User: Which surface does this nanobody cover? Its target is a cystatin domain-containing protein from the tapeworm family Diphyllobothriidae.

Target sequence: MMCGAAGNARPPSEEEKQLLLSPVSAHLERHLGSPPHPVDIVEVRTQCVAGTNYFLKVTHSDGKVCHVRAFRALPCNGGNVEVVKVVEKSGLGEPLEYF

Starting nanobody: QVQLQESGGGLVQPGGSLRLSCAASGDVSSIRLIGWYRQSPGKQRELVATIFSNGKTDHVYSVKGRFTISRENAKNAWYLQMNSLKPEDTGVYYCHAFFRNSSSSWGQGTQVTVSS

This is the structural model for those sequences.
Amino acid sequence: MMCGAAGNARPPSEEEKQLLLSPVSAHLERHLGSPPHPVDIVEVRTQCVAGTNYFLKVTHSDGKVCHVRAFRALPCNGGNVEVVKVVEKSGLGEPLEYF
Amino acid sequence: QVQLQESGGGLVQPGGSLRLSCAASGDVSSIRLIGWYRQSPGKQRELVATIFSNGKTDHVYSVKGRFTISRENAKNAWYLQMNSLKPEDTGVYYCHAFFRNSSSSWGQGTQVTVSS
């Protein structure tokens, strides 16, 4: 398997937003203990890993920023999305990287 | 629907300045944040700066101190003031609106070229 290289940071596609916004929002609500709205994905990087890791730059709660890692299983394994990790950030400055 | 139109791009020498504008038409009250993105030749669009509906702004480190995002409510317009321009800033600049219903919209882009 030649997976493991991550793509460059870019805006999410409409399909990626449809896939990711709901599970990210739900996880953030549990993580924060309160509604995180509005939630927007402003950047994404992907990494092929027998499925797809998504590294997301996410704005929430009217100006807060976090980086989120989510994993989507291959379609043959159900194609489900799991949010793996959330790291709160002080703002947009920090580039979106692996974690 | 909201339509976004960028303007203000052009050719400028290193160290120069440009002010980009993003004008919105339609139901602009649904916009909860505006981001400026840029696309350098051969690369993907990358985030540059955002302004939230509460007026908070933020910038990526590569442009912090040189670029300033702002808005003018009376004109339904957002601006990116770009100072101390470098050849690395060359690219097509897009405004991107995020709406309350979780949808988003892009403008057509405006070309910025920094070259002597």

Advisor: It covers a strand face around target D40, V42, E43 and T59, flanked by loops bearing P11, P38, D62, G63 and L92, and by a helix bearing E14 and K17. The nanobody's CDR1 lies by target D40, CDR2 by G63 and L92, and CDR3 reaches the helix, while its framework meets P11, V42 and E43. Numbering is sequential along each chain, with no antibody scheme. All structures and binding outcomes here are computer predictions, not measurements.

User: With that nanobody as the working design, what does the mutation F98L in CDR3 do?

Advisor: It is predicted to bind far worse. F98 rests against target D40 and V42, and with leucine no reliable pose emerges. Both side chains are hydrophobic, so leucine's branched shape may be what fits poorly.

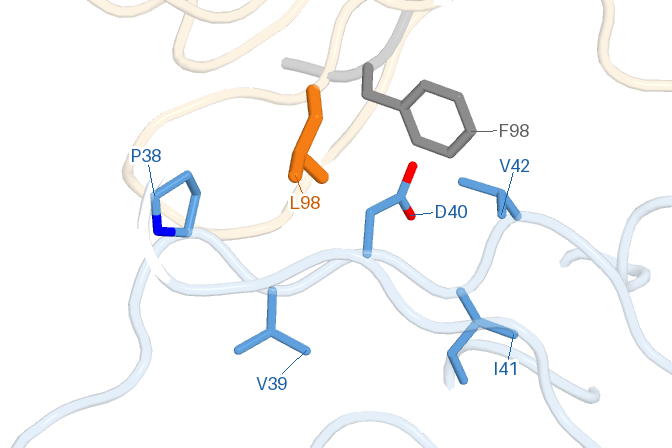
F98L beside target D40 and V42, with the old side chain gray, the new one orange and target residues blue. Throughout, dashed lines are the polar contacts of just the one model drawn; some don't hold up in repeat predictions, and the text doesn't count them.

User: What about L33G in CDR1, with F52L and S53N in CDR2?

Advisor: Predicted binding is much worse, with no dependable placement. L33 lies against target D40 and F52 against T59 and G63, while S53 only grazes D62. Shrinking the two hydrophobic side chains may remove useful packing, but the mutations cannot be judged separately.

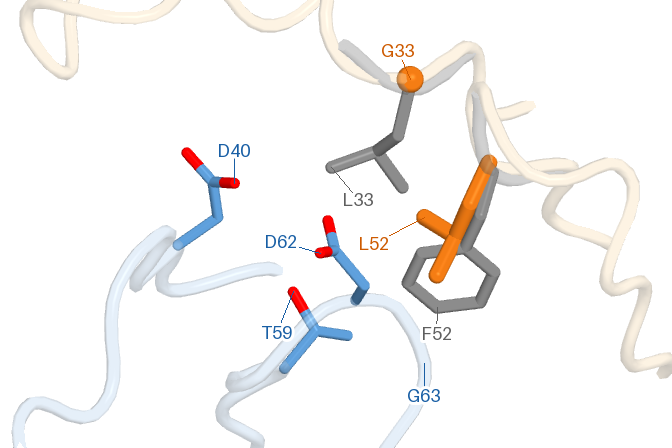
F52L and L33G, laid onto the earlier pose, near target D40, T59 and G63.

User: And F98G with S104Y, both in CDR3?

Advisor: This pair is also predicted to bind far worse, and its pose is uncertain. Glycine removes the ring that covers target D40 and V42, while tyrosine puts a bulky group where S104 hydrogen-bonds to target E14 and K17. Either could be responsible.

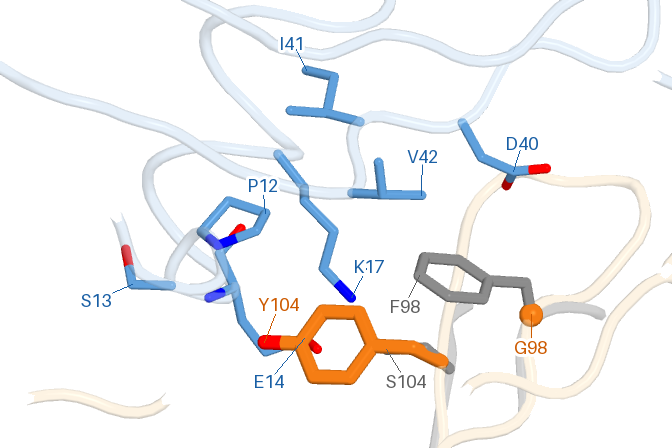
S104Y and F98G, laid onto the earlier pose, near target E14, K17, D40 and V42.

User: How does R32K in CDR1 fare with S103H in CDR3?

Advisor: The variant is predicted to bind better and becomes the working design. R32 leans on target P38 and forms a salt bridge with D40. Lysine keeps that bridge, packs against D40 and hydrogen-bonds to the backbone of target V39.

S103 has no lasting contact, whereas the longer histidine hydrogen-bonds to target E14, as the backbone of binder S104 now does too. Both sites gain polar contacts, so either mutation may contribute.

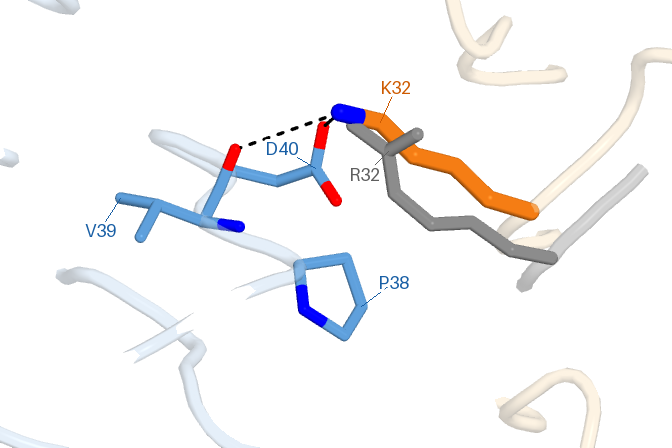
R32K beside target P38, V39 and D40.

User: What happens with N54D in CDR2 and S104A?

Advisor: The prediction is far worse binding, without a trustworthy pose. N54 sits against target D62 and hydrogen-bonds to its backbone. Aspartate lacks that amide donor and brings like charges together. Alanine, meanwhile, lacks the hydroxyl that S104 offers target E14 and K17. Both are plausible costs.

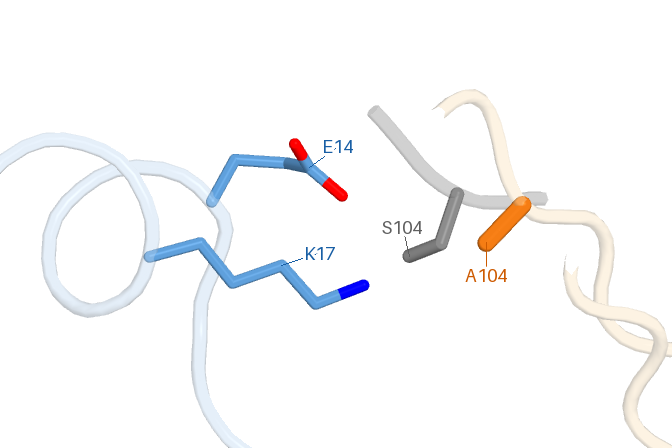
S104A beside target E14 and K17.

User: Suppose L33I is combined with S102R and S104H in CDR3?

Advisor: That is expected to bind much worse, and no clear pose forms. L33 contacts target D40, S102 skims E14, K17 and L21, and S104 hydrogen-bonds to E14 and K17. Two larger side chains may crowd the helix, and arginine may repel target K17, though L33I could also matter.

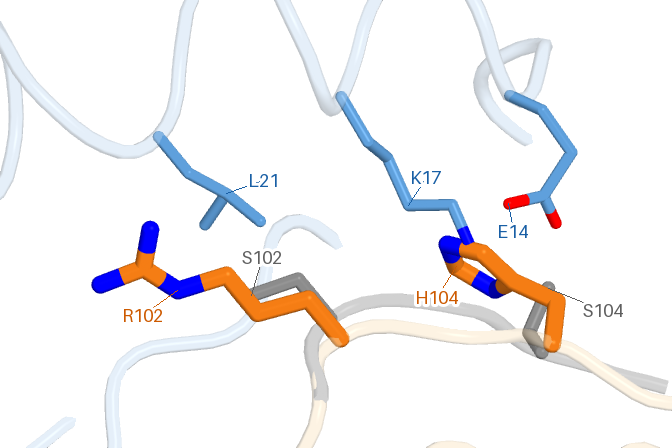
S102R and S104H, laid onto the earlier pose, near target E14, K17 and L21.

User: What does a trial of F52Y and K56T in CDR2 show?

Advisor: Binding is predicted to be far worse, leaving no credible pose. F52 lies across target T59, D62 and G63, and K56 also rests on G63. Tyrosine's added hydroxyl may be hard to accommodate, or threonine may be too short to replace lysine.

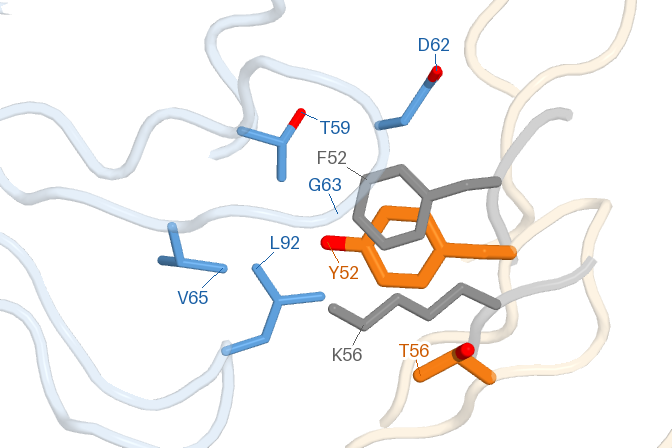
F52Y and K56T near target T59, D62 and G63.

User: And T50L alone, in CDR2?

Advisor: Leucine is predicted to bind better, so it enters the working design. Both residues pack against target L92, but a larger, nonpolar side chain probably suits that hydrophobic neighbor more. The gain comes even though binder K32 trades its V39 hydrogen bond and D40 packing for contact with target P38, and S104 loses its backbone bond to target E14.

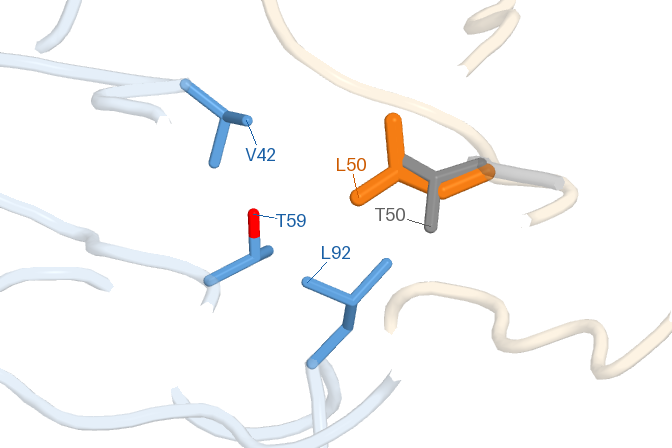
T50L beside target V42, T59 and L92.

User: What follows from L50I, F52I and D58Y, all in CDR2?

Advisor: They are predicted to bind much worse, with no settled pose. L50 meets target L92, F52 covers T59, D62 and G63, and D58 lies against G91 and L92, hydrogen-bonding to the L92 backbone. Reshaping all three may spoil a close fit along these loops.

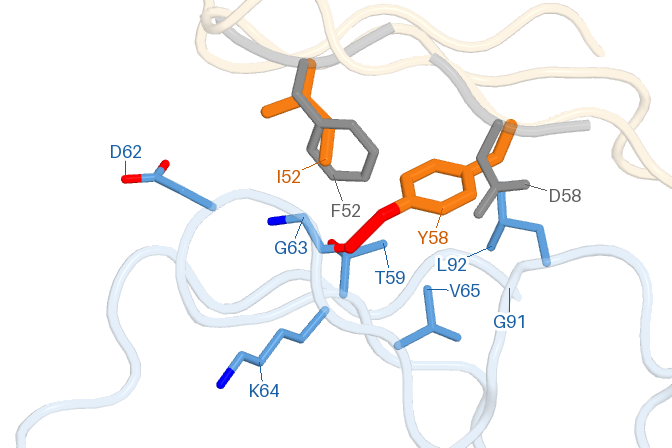
D58Y and F52I near target T59, G63, G91 and L92.

User: How about F52R, D58G and S102A?

Advisor: Predicted binding is again far worse. Arginine still contacts target D62 and G63 and hydrogen-bonds to T59. However, glycine gives up D58's packing and hydrogen bond, only brushing target L92, and A102 loses the backbone bond that S102 makes to target K17.

Binder N54 and K56 also lose their backbone partners at target D62 and G63, with K56 switching to D62. New packing by binder K32 on target D40 and L50 on V42 apparently cannot compensate.

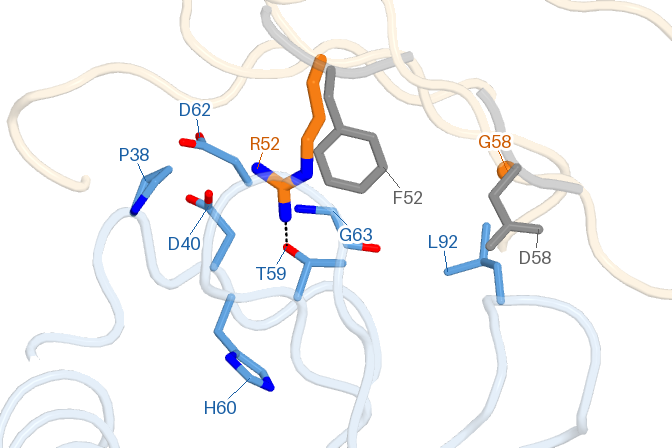
F52R and D58G near target T59, D62, G63 and L92.

User: What comes of L33V with N54S?

Advisor: Predicted binding is about the same, so the working design stands. Valine scarcely reaches target D40, where leucine packs. Serine replaces N54's bond to the target D62 backbone with its own hydrogen bonds to D62, and binder S53 adds another, while S102 loses its bond to target K17. Gains and losses may cancel.

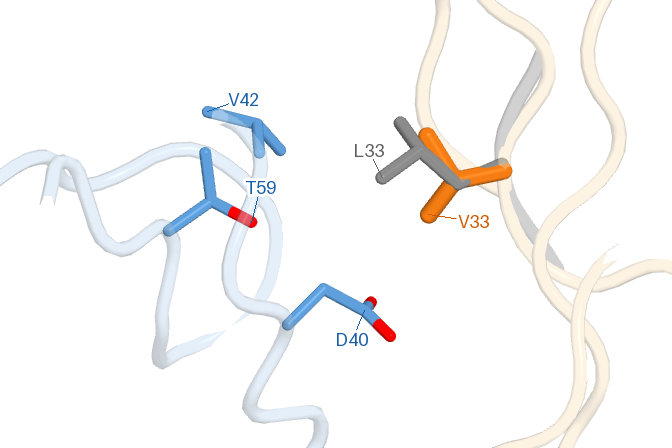
L33V near target D40, V42 and T59.

User: And the larger L33F?

Advisor: It makes little predicted difference and is not kept. Phenylalanine rests on target D40 as leucine does, while binder S104 loses a hydrogen bond to target E14. Position 33 seems to tolerate different hydrophobic sizes.

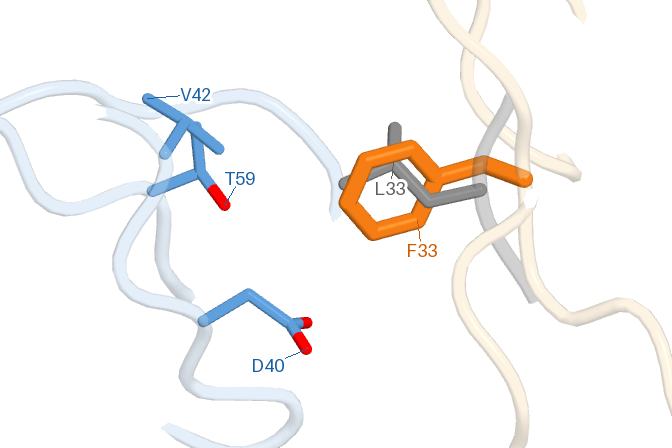
L33F near target D40, V42 and T59.

User: What if L50I and D58Y are paired with F52Y?

Advisor: This combination is predicted to bind far worse and has no convincing pose. Position 52 stays aromatic, yet the contacts of L50 and D58 with target L92, and of F52 with T59, D62 and G63, are all put at risk. Each mutation has appeared in another losing combination, so none can be singled out.

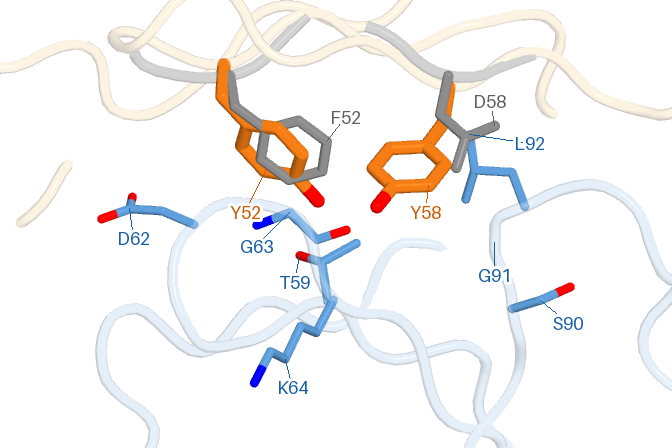
F52Y and D58Y, laid onto the earlier pose, near target T59, G63, G91 and L92.

User: How do K32H, F98M and S102V turn out?

Advisor: Together they are predicted to bind better, and all three join the working design. Histidine keeps contact with target P38 and exchanges the D40 salt bridge for a hydrogen bond and packing. Valine packs against target K17, probably along its hydrocarbon stem, replacing S102's backbone bond. Binder L50 now also reaches target V42.

M98 only grazes target K17, D40 and V42, so an aromatic ring is dispensable here. Unbranched methionine may adapt where leucine cannot. Binder L33 also loses target D40, and S104 its bonds to E14 and K17, so the contacts only partly explain the gain.

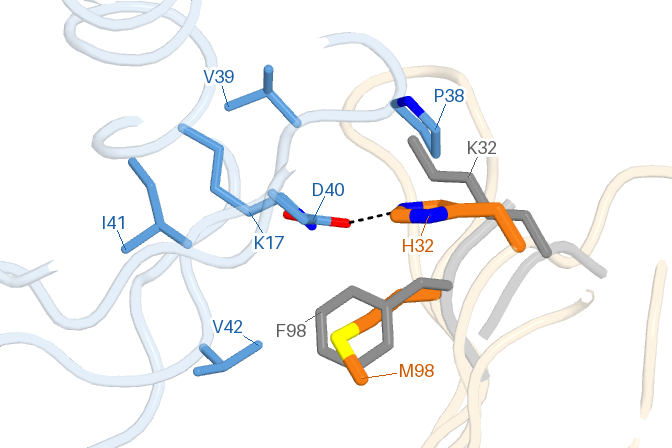
K32H and F98M near target K17, P38, D40 and V42.

User: What about K56V, with R100F and H103Y in CDR3?

Advisor: The prediction barely moves, and the working design stays. Valine loses K56's packing and hydrogen bond at target G63. Phenylalanine settles against target P38, which R100 hardly reaches. Tyrosine keeps H103's packing on target E14 without the hydrogen bond, and V102 gains a backbone bond to target K17. These changes may offset each other.

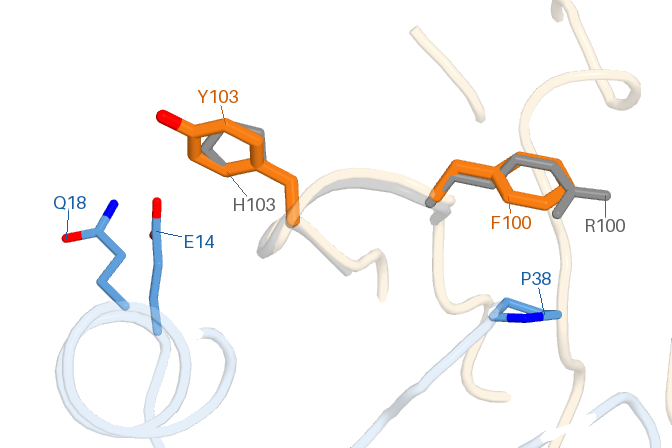
H103Y and R100F near target E14, Q18 and P38.

User: Does N54I change anything?

Advisor: Binding is predicted to be much the same, so N54 remains. Isoleucine still lies against target D62 but loses the hydrogen bond to its backbone. That bond therefore looks optional, which suggests that any harm from the earlier N54D has more to do with charge.

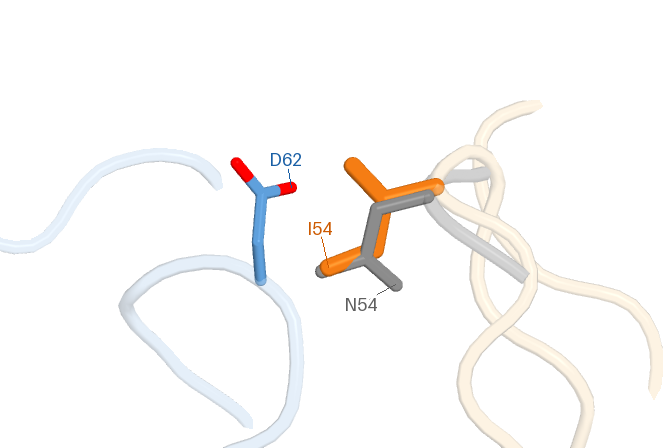
N54I beside target D62.

User: And S53D, next door?

Advisor: Predicted binding is essentially unchanged, and the mutation is not carried forward. S53 only brushes target D62, and aspartate makes no stable contact. It probably stays far enough away for the like charges to matter little.

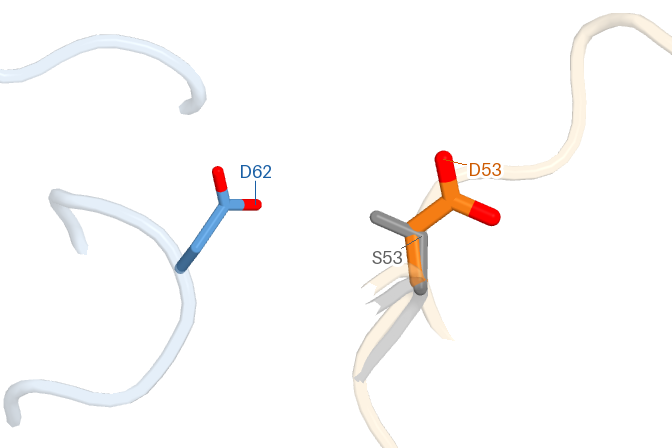
S53D near target D62.

User: What does L50T do with V102N?

Advisor: The pair is predicted to bind far worse. L50 packs against target V42 and L92, whereas threonine only skims L92. Position 102 shifts from target K17 to L21, a hydrophobic partner for a polar amide.

Binder H32 also loses its hold on target D40, and L47 its backbone bond to E43. New contacts from binder L33 to target D40, H96 to K17 and S104 to E14 do not appear to compensate. The result agrees with the earlier gain from T50L, although V102N may share the blame.

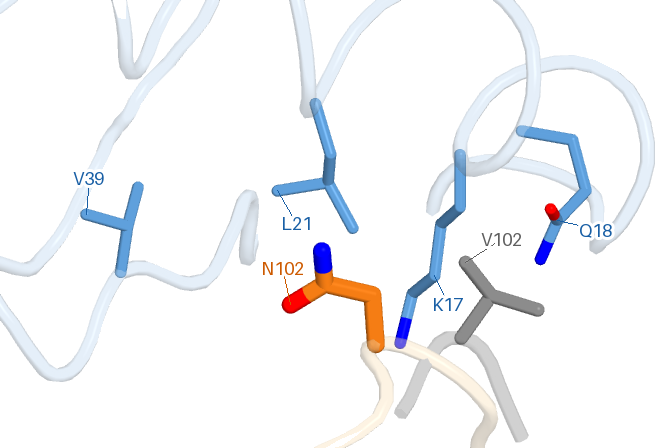
V102N near target K17, Q18, L21 and V39.

User: Which design is best overall?

Advisor: It is the working design, carrying R32H, T50L, F98M, S102V and S103H. It is predicted to bind far better than the start, with a confidently modelled interface.

Final nanobody: QVQLQESGGGLVQPGGSLRLSCAASGDVSSIHLIGWYRQSPGKQRELVALIFSNGKTDHVYSVKGRFTISRENAKNAWYLQMNSLKPEDTGVYYCHAMFRNVHSSWGQGTQVTVSS

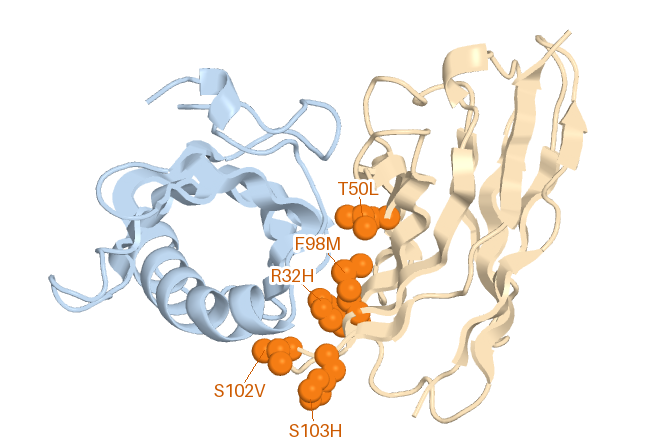
The final complex, with the target pale blue, the binder pale orange and side chains that differ from the start as orange spheres.

User: So what does this target want from a binder?

Advisor: The predictions favor hydrophobic cover for target V42 and L92, supplied by binder L47 and L50. Leucine at 50 is the one gain isolated by a single mutation. They also favor retaining F52 across target T59, D62 and G63, and D58 at the L92 backbone. Every variant changing either does far worse, though always alongside other mutations.

Near the acidic residues, the favored designs offer hydrogen bonds with packing: binder H32 at target D40 and H103 at E14. A small nonpolar V102 meets target K17. The framework, never varied, adds Y37, R45 and W106 around target P11, Q44 at R10, and Y61 at G93 and E94.

Binder positions 33, 53 and 54 allow some variety, and the best design has methionine at 98. The predictions argue against leucine at 98 and, less directly, against threonine at 50, an acid at 54 facing target D62, and replacing S104 beside the helix.